Editing a minibinder against a Roadblock/LAMTOR2 domain protein

Our target is a Roadblock/LAMTOR2 domain-containing protein from a Myxococcales bacterium.

Here is its sequence, which may cover a single domain: MTTHDRRQHRSDDPLVALHYQLATARARENLDAMVLADGSGIVVAGAGSWAVCEEIAAYAPLLAESDPAPVSTRISELRDAVLVQPLAYSDGPVFLCARGEASHAAIASTAEGIVRILRAA

And here is the minibinder we start from: MLREIYELFKKFLEENGDKLPEAKRKTLEKILKFIERVAELFEKEEDEEKKAFLANIFYQLVEWFKAIAQ

Predicted starting complex, target first:
Amino acid sequence: MTTHDRRQHRSDDPLVALHYQLATARARENLDAMVLADGSGIVVAGAGSWAVCEEIAAYAPLLAESDPAPVSTRISELRDAVLVQPLAYSDGPVFLCARGEASHAAIASTAEGIVRILRAA
Amino acid sequence: MLREIYELFKKFLEENGDKLPEAKRKTLEKILKFIERVAELFEKEEDEEKKAFLANIFYQLVEWFKAIAQ
């Protein structure tokens, strides 16, 4: 019986794949950060420094509100700097966030990749 | 080389995990598992561009580990 030393890794481990997808988008679009956050504002996966990703994630649920009353200039500035796209997921809302000069098309393309990874999990 | 770096952070958590708040320790354990998986994928990967990209992800996760452990 020949035993062969084979690595049986899922090459697209969902969480590693999420990090890969976000890092690809960040690099392609030359962004400060790209983050996937849960409904509680906790980082699920991301690309960029921890401090920036944690901050974006914490604000993501607020920034995703479709018609919030303006309460401060700071919140308006954050909304201008961070694009947020909510994604539907079986365990609740998740938010795809980009800080920098990301286009809506780039966010939508990244969202498609994220959704494919989440559905395959 | 990346595997050796992973082993250093694994040892750090084994030696110091009891001194951390439980939520922080659990977060670091998750990140350490990702660090290991990325190092494994790096070792398998033959495409130099993808290899370099995996190394970038690896070092970002190491930076996250250090930032959280502070």

Every structure and outcome we discuss is a computed prediction, so experiments could tell a different story.

We begin in the binder's third helix, changing Ile68 to Met. The isoleucine rests against the target's Trp50. This variant is predicted to bind more weakly, so the starting design remains the parent, the best design so far and the one we edit next. The variant has no reliable bound structure to inspect, but perhaps a long, flexible side chain fits the tryptophan ring less well than a compact, branched one.

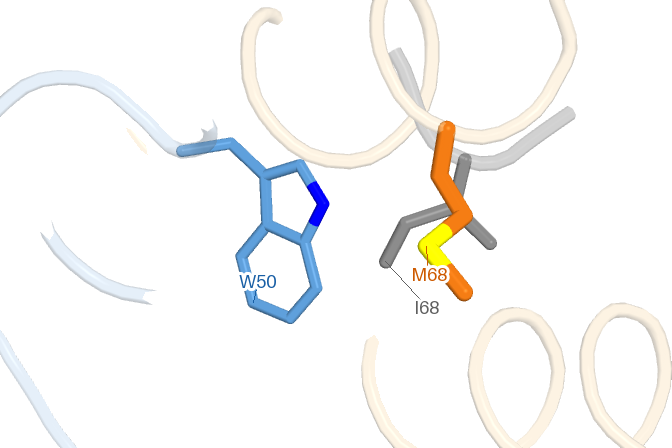
Ile68 to Met beside the target's Trp50, with the old side chain in gray, the new one in orange and target residues in blue. Dashes in these pictures mark polar contacts in a single prediction; some don't hold up in repeat predictions, and the text doesn't count them.

Next we take Gln60 to Asn, in the same helix. The glutamine hydrogen-bonds to the target's backbone at Gly46 and Gly48 and touches Ala47. Predicted binding is much stronger, and this becomes the parent. Asn60 keeps the bond to Gly48 and settles against that residue, while the binder's Glu63 now meets the target's Ser49 and bonds to the backbone of Trp50. An amide one carbon shorter may let the helix sit more snugly against this loop.

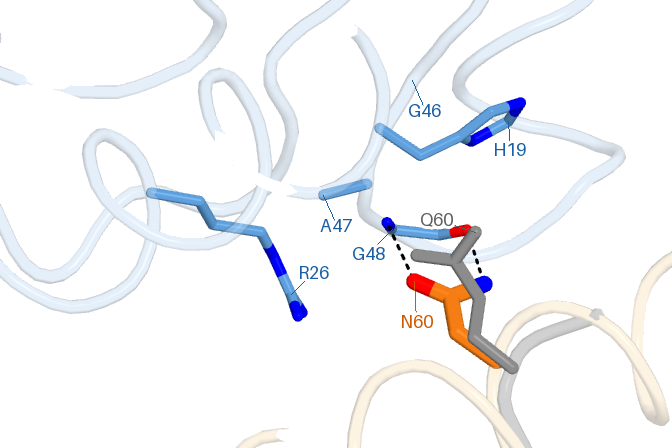
Gln60 to Asn, with the target's Gly46, Ala47 and Gly48.

Over in the second helix, we change Lys33 to Arg. The lysine makes no lasting contact with the target. Predicted binding is about the same, and we keep the parent. The arginine finds no steady partner either, which probably explains why trading one positive charge for another matters little here.

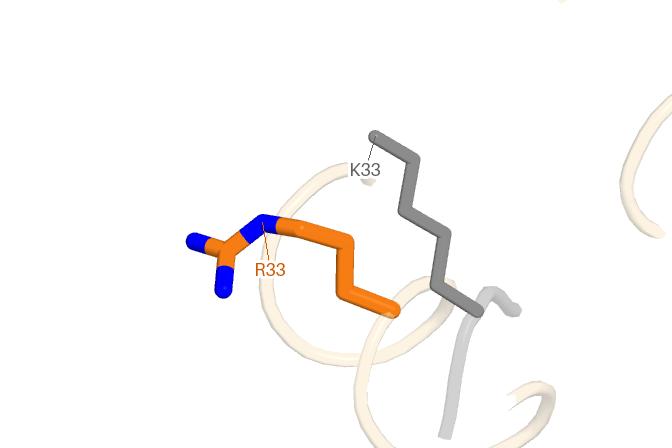
Lys33 to Arg, with no target residue near enough to be drawn.

Our next step combines Thr27 to Gln, Lys30 to Leu, Lys33 to Arg and Ile57 to Val. Of the old residues, only Ile57 steadily touches the target, at Tyr20 and Ala23. The combination is predicted to bind more tightly, and all four edits go forward. Gln27 grazes the target's Trp50, Leu30 has no regular partner, Arg33 now forms a salt bridge with Asp12, and Val57 lies against His19 and Tyr20. The charge pair and the smaller side chain at 57 could both help, but we cannot credit any one edit.

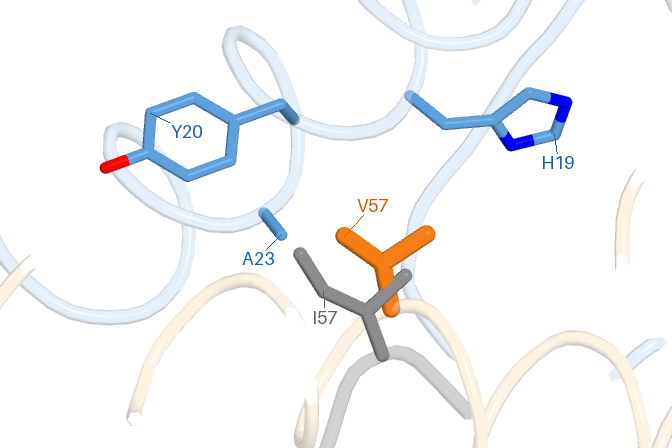
Ile57 to Val, with the target's His19, Tyr20 and Ala23.

Now consider Phe53 to Glu, in the third helix. The phenylalanine lies across Tyr20, Thr24 and Ala27 on a target helix. Predicted binding hardly moves, and the parent stays. Glu53 touches only Tyr20, adding a hydrogen bond to it, and the binder's Arg37 loses touch with the target's His9. The new bond may offset the lost packing, or the ring may simply contribute little.

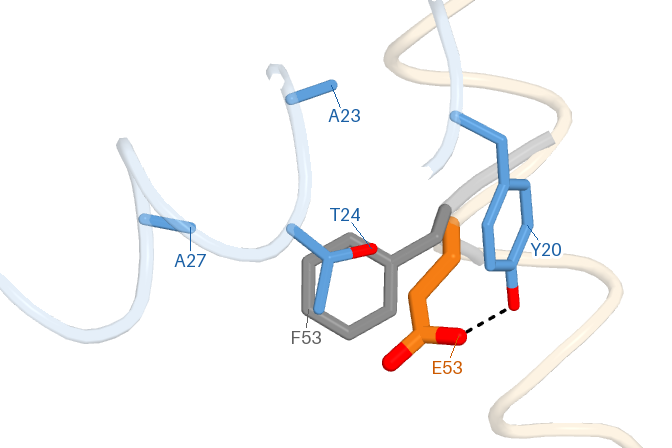
Phe53 to Glu, facing the target's Tyr20, Thr24 and Ala27.

Back in the second helix, we change Arg37 to Pro. The arginine forms a salt bridge with the target's Asp13 and leans on His9 and Val16. The edit is computed to be highly unfavorable, and we drop it. Proline retains only the Val16 contact. The binder also loses Arg33's bridge to Asp12, Glu40's hydrogen bond to His9 and Val57's contact with Tyr20. Proline has no charge and cannot donate a backbone hydrogen bond, so it likely disturbs the helix as well as removing a charge pair.

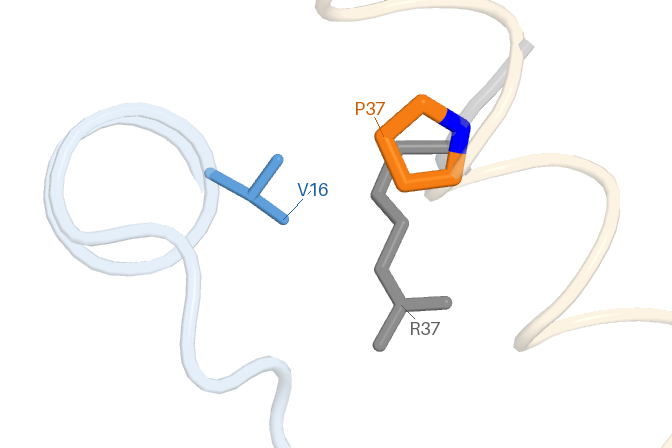
Arg37 to Pro near the target's Val16, with the old binder laid onto the new pose.

Then we make four edits together: Arg33 to Lys, Phe53 to His, Asn60 to Gln and Ile68 to Val. On the target, Arg33 pairs with Asp12, Phe53 covers Tyr20, Thr24 and Ala27, Asn60 meets Ala47 and Gly48, and Ile68 touches Trp50. This variant is predicted to bind far more weakly and is set aside. Lys33 touches Asp12 without a salt bridge, His53 hydrogen-bonds to Tyr20 and Thr24, Gln60 regains its original contacts, and Val68 still reaches Trp50. Elsewhere, contacts with the target's His9 disappear, and Val57 leaves Tyr20. Undoing the asparagine is a natural suspect, given its earlier effect, though this step doesn't isolate it.

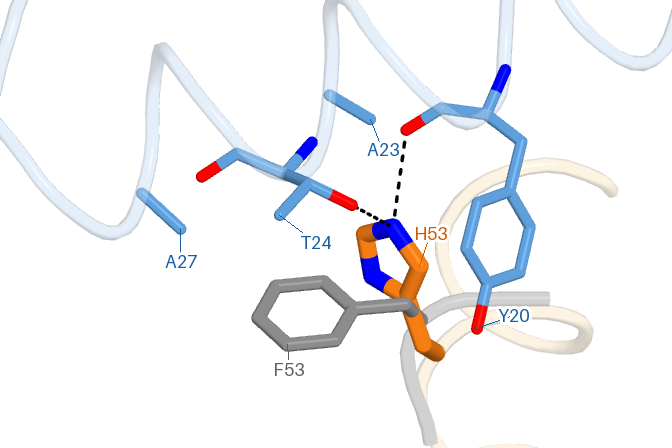
Phe53 to His, with the target's Tyr20, Ala23, Thr24 and Ala27.

What about Glu63 to Asp? The glutamate touches the target's Ser49 and bonds to the backbone of Trp50. We see essentially no change in predicted binding, so the parent stands. Aspartate, being shorter, holds neither contact, which suggests that they add little.

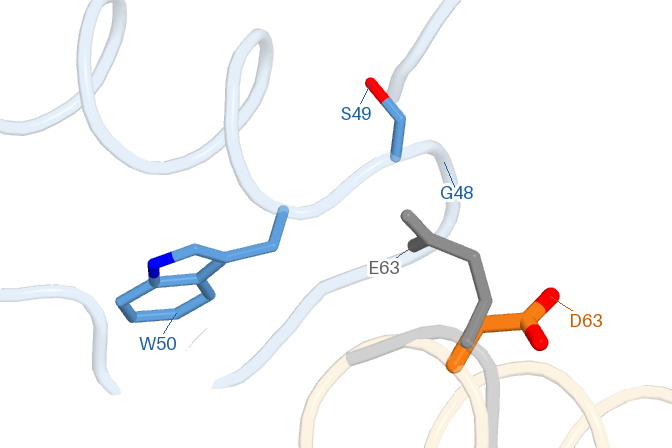
Glu63 to Asp, beside the target's Gly48, Ser49 and Trp50.

We return to the isoleucine that rests on the target's Trp50 and change Ile68 to His. This is predicted to weaken binding greatly, and we keep the isoleucine. Histidine still touches Trp50, so the contacts alone don't explain the loss. A flat, polar ring may be a poor substitute for a branched hydrocarbon here.

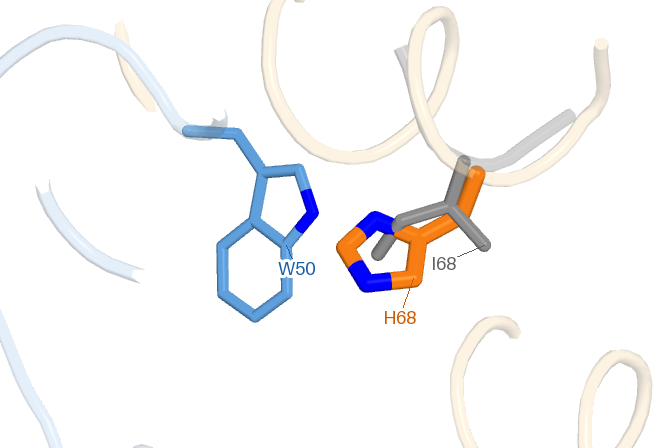
Ile68 to His, next to the target's Trp50.

One turn back along that helix, we change Trp64 to His. The tryptophan nestles among the target's His19, Val43, Gly46, Trp50 and Cys53, and hydrogen-bonds to the backbone of Gly48. Predicted binding is far weaker, and the parent is retained. The variant cannot be placed on the target with confidence. Presumably histidine is too small and too polar to fill the space that the indole ring occupies.

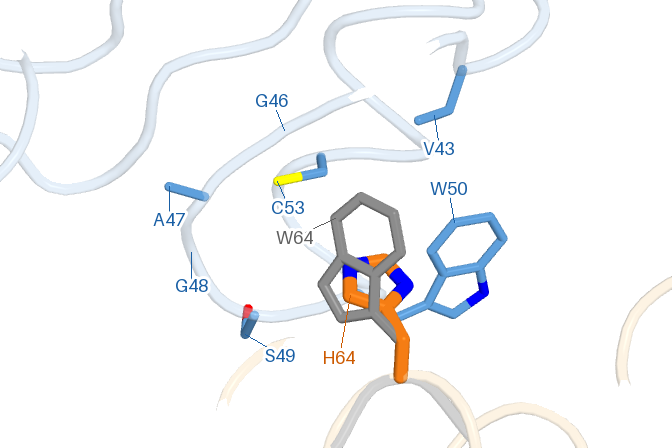
Trp64 to His among the target's Val43, Gly46, Gly48, Trp50 and Cys53, with the variant laid onto the parent's pose.

In the second helix, we now take Phe34 to Leu. The phenylalanine sits against the target's Asp12 and Leu15. The edit is computed to be favorable, giving us a new parent. Leucine keeps both contacts, while the binder's Leu30 now reaches Leu15 and its Trp64 picks up Ala45. A less bulky hydrophobic side chain may allow both helices to settle more closely on the target.

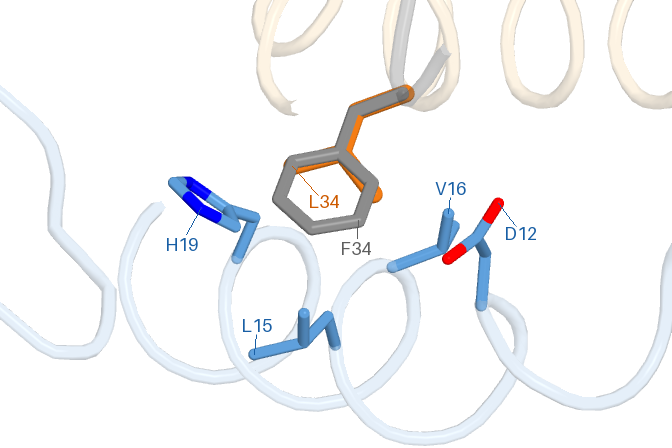
Phe34 to Leu, with the target's Asp12, Leu15, Val16 and His19.

Close by, we change Glu36 to Met. The glutamate only brushes the target's His9. Predicted binding stays roughly level, so the edit is not carried forward. Methionine makes fuller contact with His9, but the binder's Trp64 loses its contact with Ala45. These small changes may cancel, or neither may matter much.

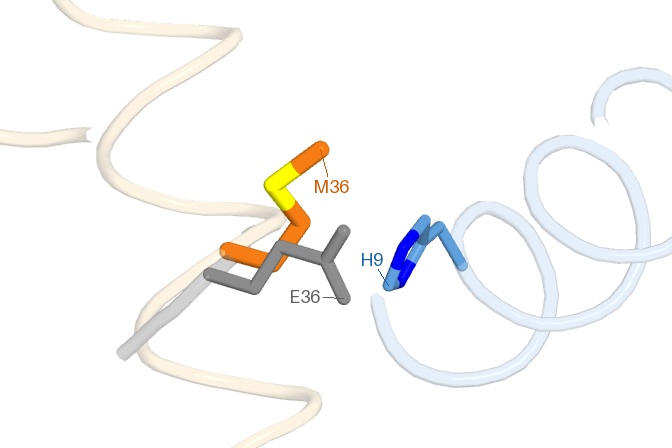
Glu36 to Met, near the target's His9.

The following step joins Leu34 to Ile, Leu41 to His, Phe53 to Leu and Ile68 to Val. In the parent, Leu34 touches the target's Asp12 and Leu15, Leu41 grazes Val16, Phe53 spans Tyr20, Thr24 and Ala27, and Ile68 meets Trp50. The set is computed to be about neutral, and the parent remains. Ile34 now touches Leu15 and His19, His41 hydrogen-bonds to Asp13, Leu53 covers Tyr20, Ala23 and Thr24, and Val68 stays on Trp50. The binder's Leu30 and Val57 come away from Leu15 and Tyr20, respectively. Each edit may be tolerated, or gains may be masking losses.

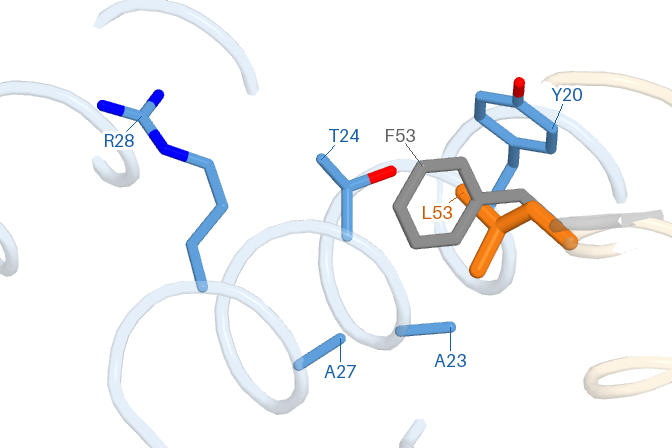
Phe53 to Leu, with the target's Tyr20, Ala23, Thr24 and Ala27.

Now we change Asn60 to Lys. The asparagine rests on the target's Ala47 and bonds to the backbone of Gly48. This variant is predicted to bind much more weakly, and we leave it behind. No trustworthy bound arrangement emerges, but a long, charged side chain probably cannot fit where a short amide lies close to the target's backbone.

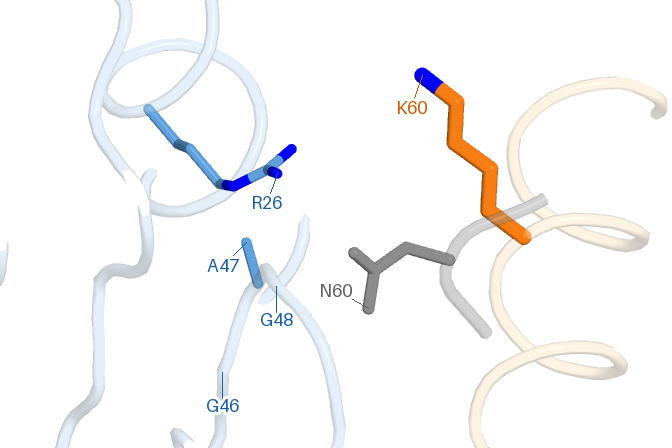
Asn60 to Lys, with the target's Arg26, Gly46, Ala47 and Gly48.

Next comes Phe53 to Val, replacing the ring that lies over the target's Tyr20, Thr24 and Ala27. There is little difference in predicted binding, and the parent holds. Valine reaches only Tyr20, and the binder's Val57 loses contact with that same tyrosine. As with glutamate, broad coverage of this patch appears to be optional.

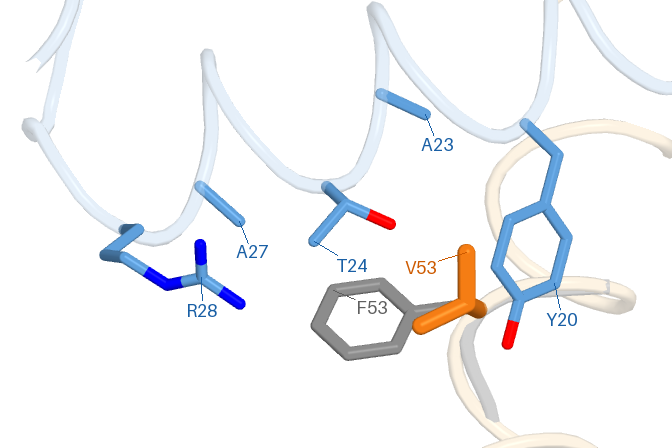
Phe53 to Val, facing the target's Tyr20, Thr24 and Ala27.

We then combine Arg37 to Gln, Phe53 to Tyr, Val57 to Leu and Asn60 to Ser. On the target, Arg37 engages His9, Asp13 and Val16, Phe53 covers Tyr20, Thr24 and Ala27, Val57 touches His19 and Tyr20, and Asn60 meets Ala47 and Gly48. Together the edits are predicted to weaken binding sharply, and none is kept. Gln37 touches Asp12 and Val16 with no salt bridge, Tyr53 hydrogen-bonds to Thr24, and Leu57 keeps the valine's partners. Ser60 makes no lasting contact, the binder's Glu63 lets go of the target, and its Trp64 loses Ala45. The missing charge pair and backbone bonds are plausible causes, but we can't separate them.

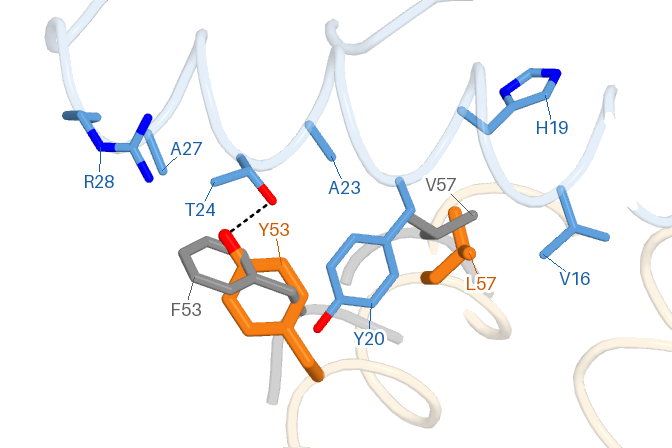
Phe53 to Tyr and Val57 to Leu, with the target's His19, Tyr20, Ala23 and Thr24.

The best design overall is therefore the parent we reached with Phe34 to Leu, which also carries Thr27 to Gln, Lys30 to Leu, Lys33 to Arg, Ile57 to Val and Gln60 to Asn. It is predicted to bind far more tightly than the starting design, and its interface is modelled with confidence.

Here is its sequence: MLREIYELFKKFLEENGDKLPEAKRKQLELILRLIERVAELFEKEEDEEKKAFLANVFYNLVEWFKAIAQ

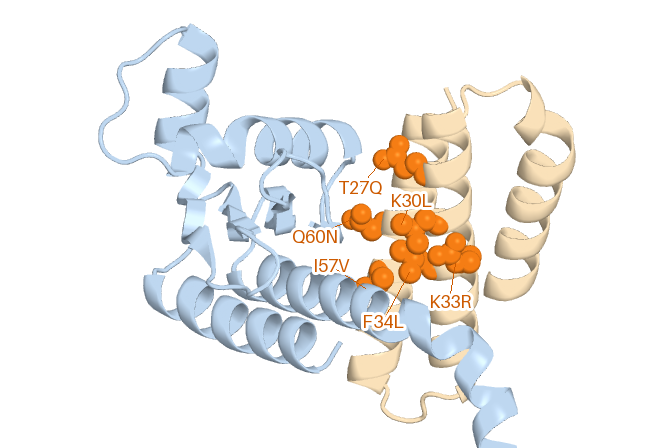
The whole final complex, with the target in pale blue, the binder in pale orange and the side chains that differ from the start as orange spheres.

So what does this target want from a binder? On the third helix, the predictions favor tryptophan at 64, with its large ring among the target's His19, Val43, Trp50 and Cys53, and the short amide of asparagine at 60. Both hydrogen-bond to the target's backbone at Gly48. At 68 they favor isoleucine, a branched hydrophobic side chain, against the target's Trp50.

On the second helix, the predictions favor leucine over phenylalanine at 34, against the target's Leu15. The best design also has arginines at 33 and 37 facing the target's Asp12 and Asp13, though the evidence for those charges is less direct. Arg33 is neutral alone and, like Gln27, Leu30 and Val57, enters as part of a group, while the only single edit at 37 is a proline.

The predictions leave room for variety at binder positions 36, 53 and 63, where gaining or losing a contact makes little difference. They advise against proline at 37, the longer glutamine or lysine at 60, histidine at 64, and methionine or histidine at 68.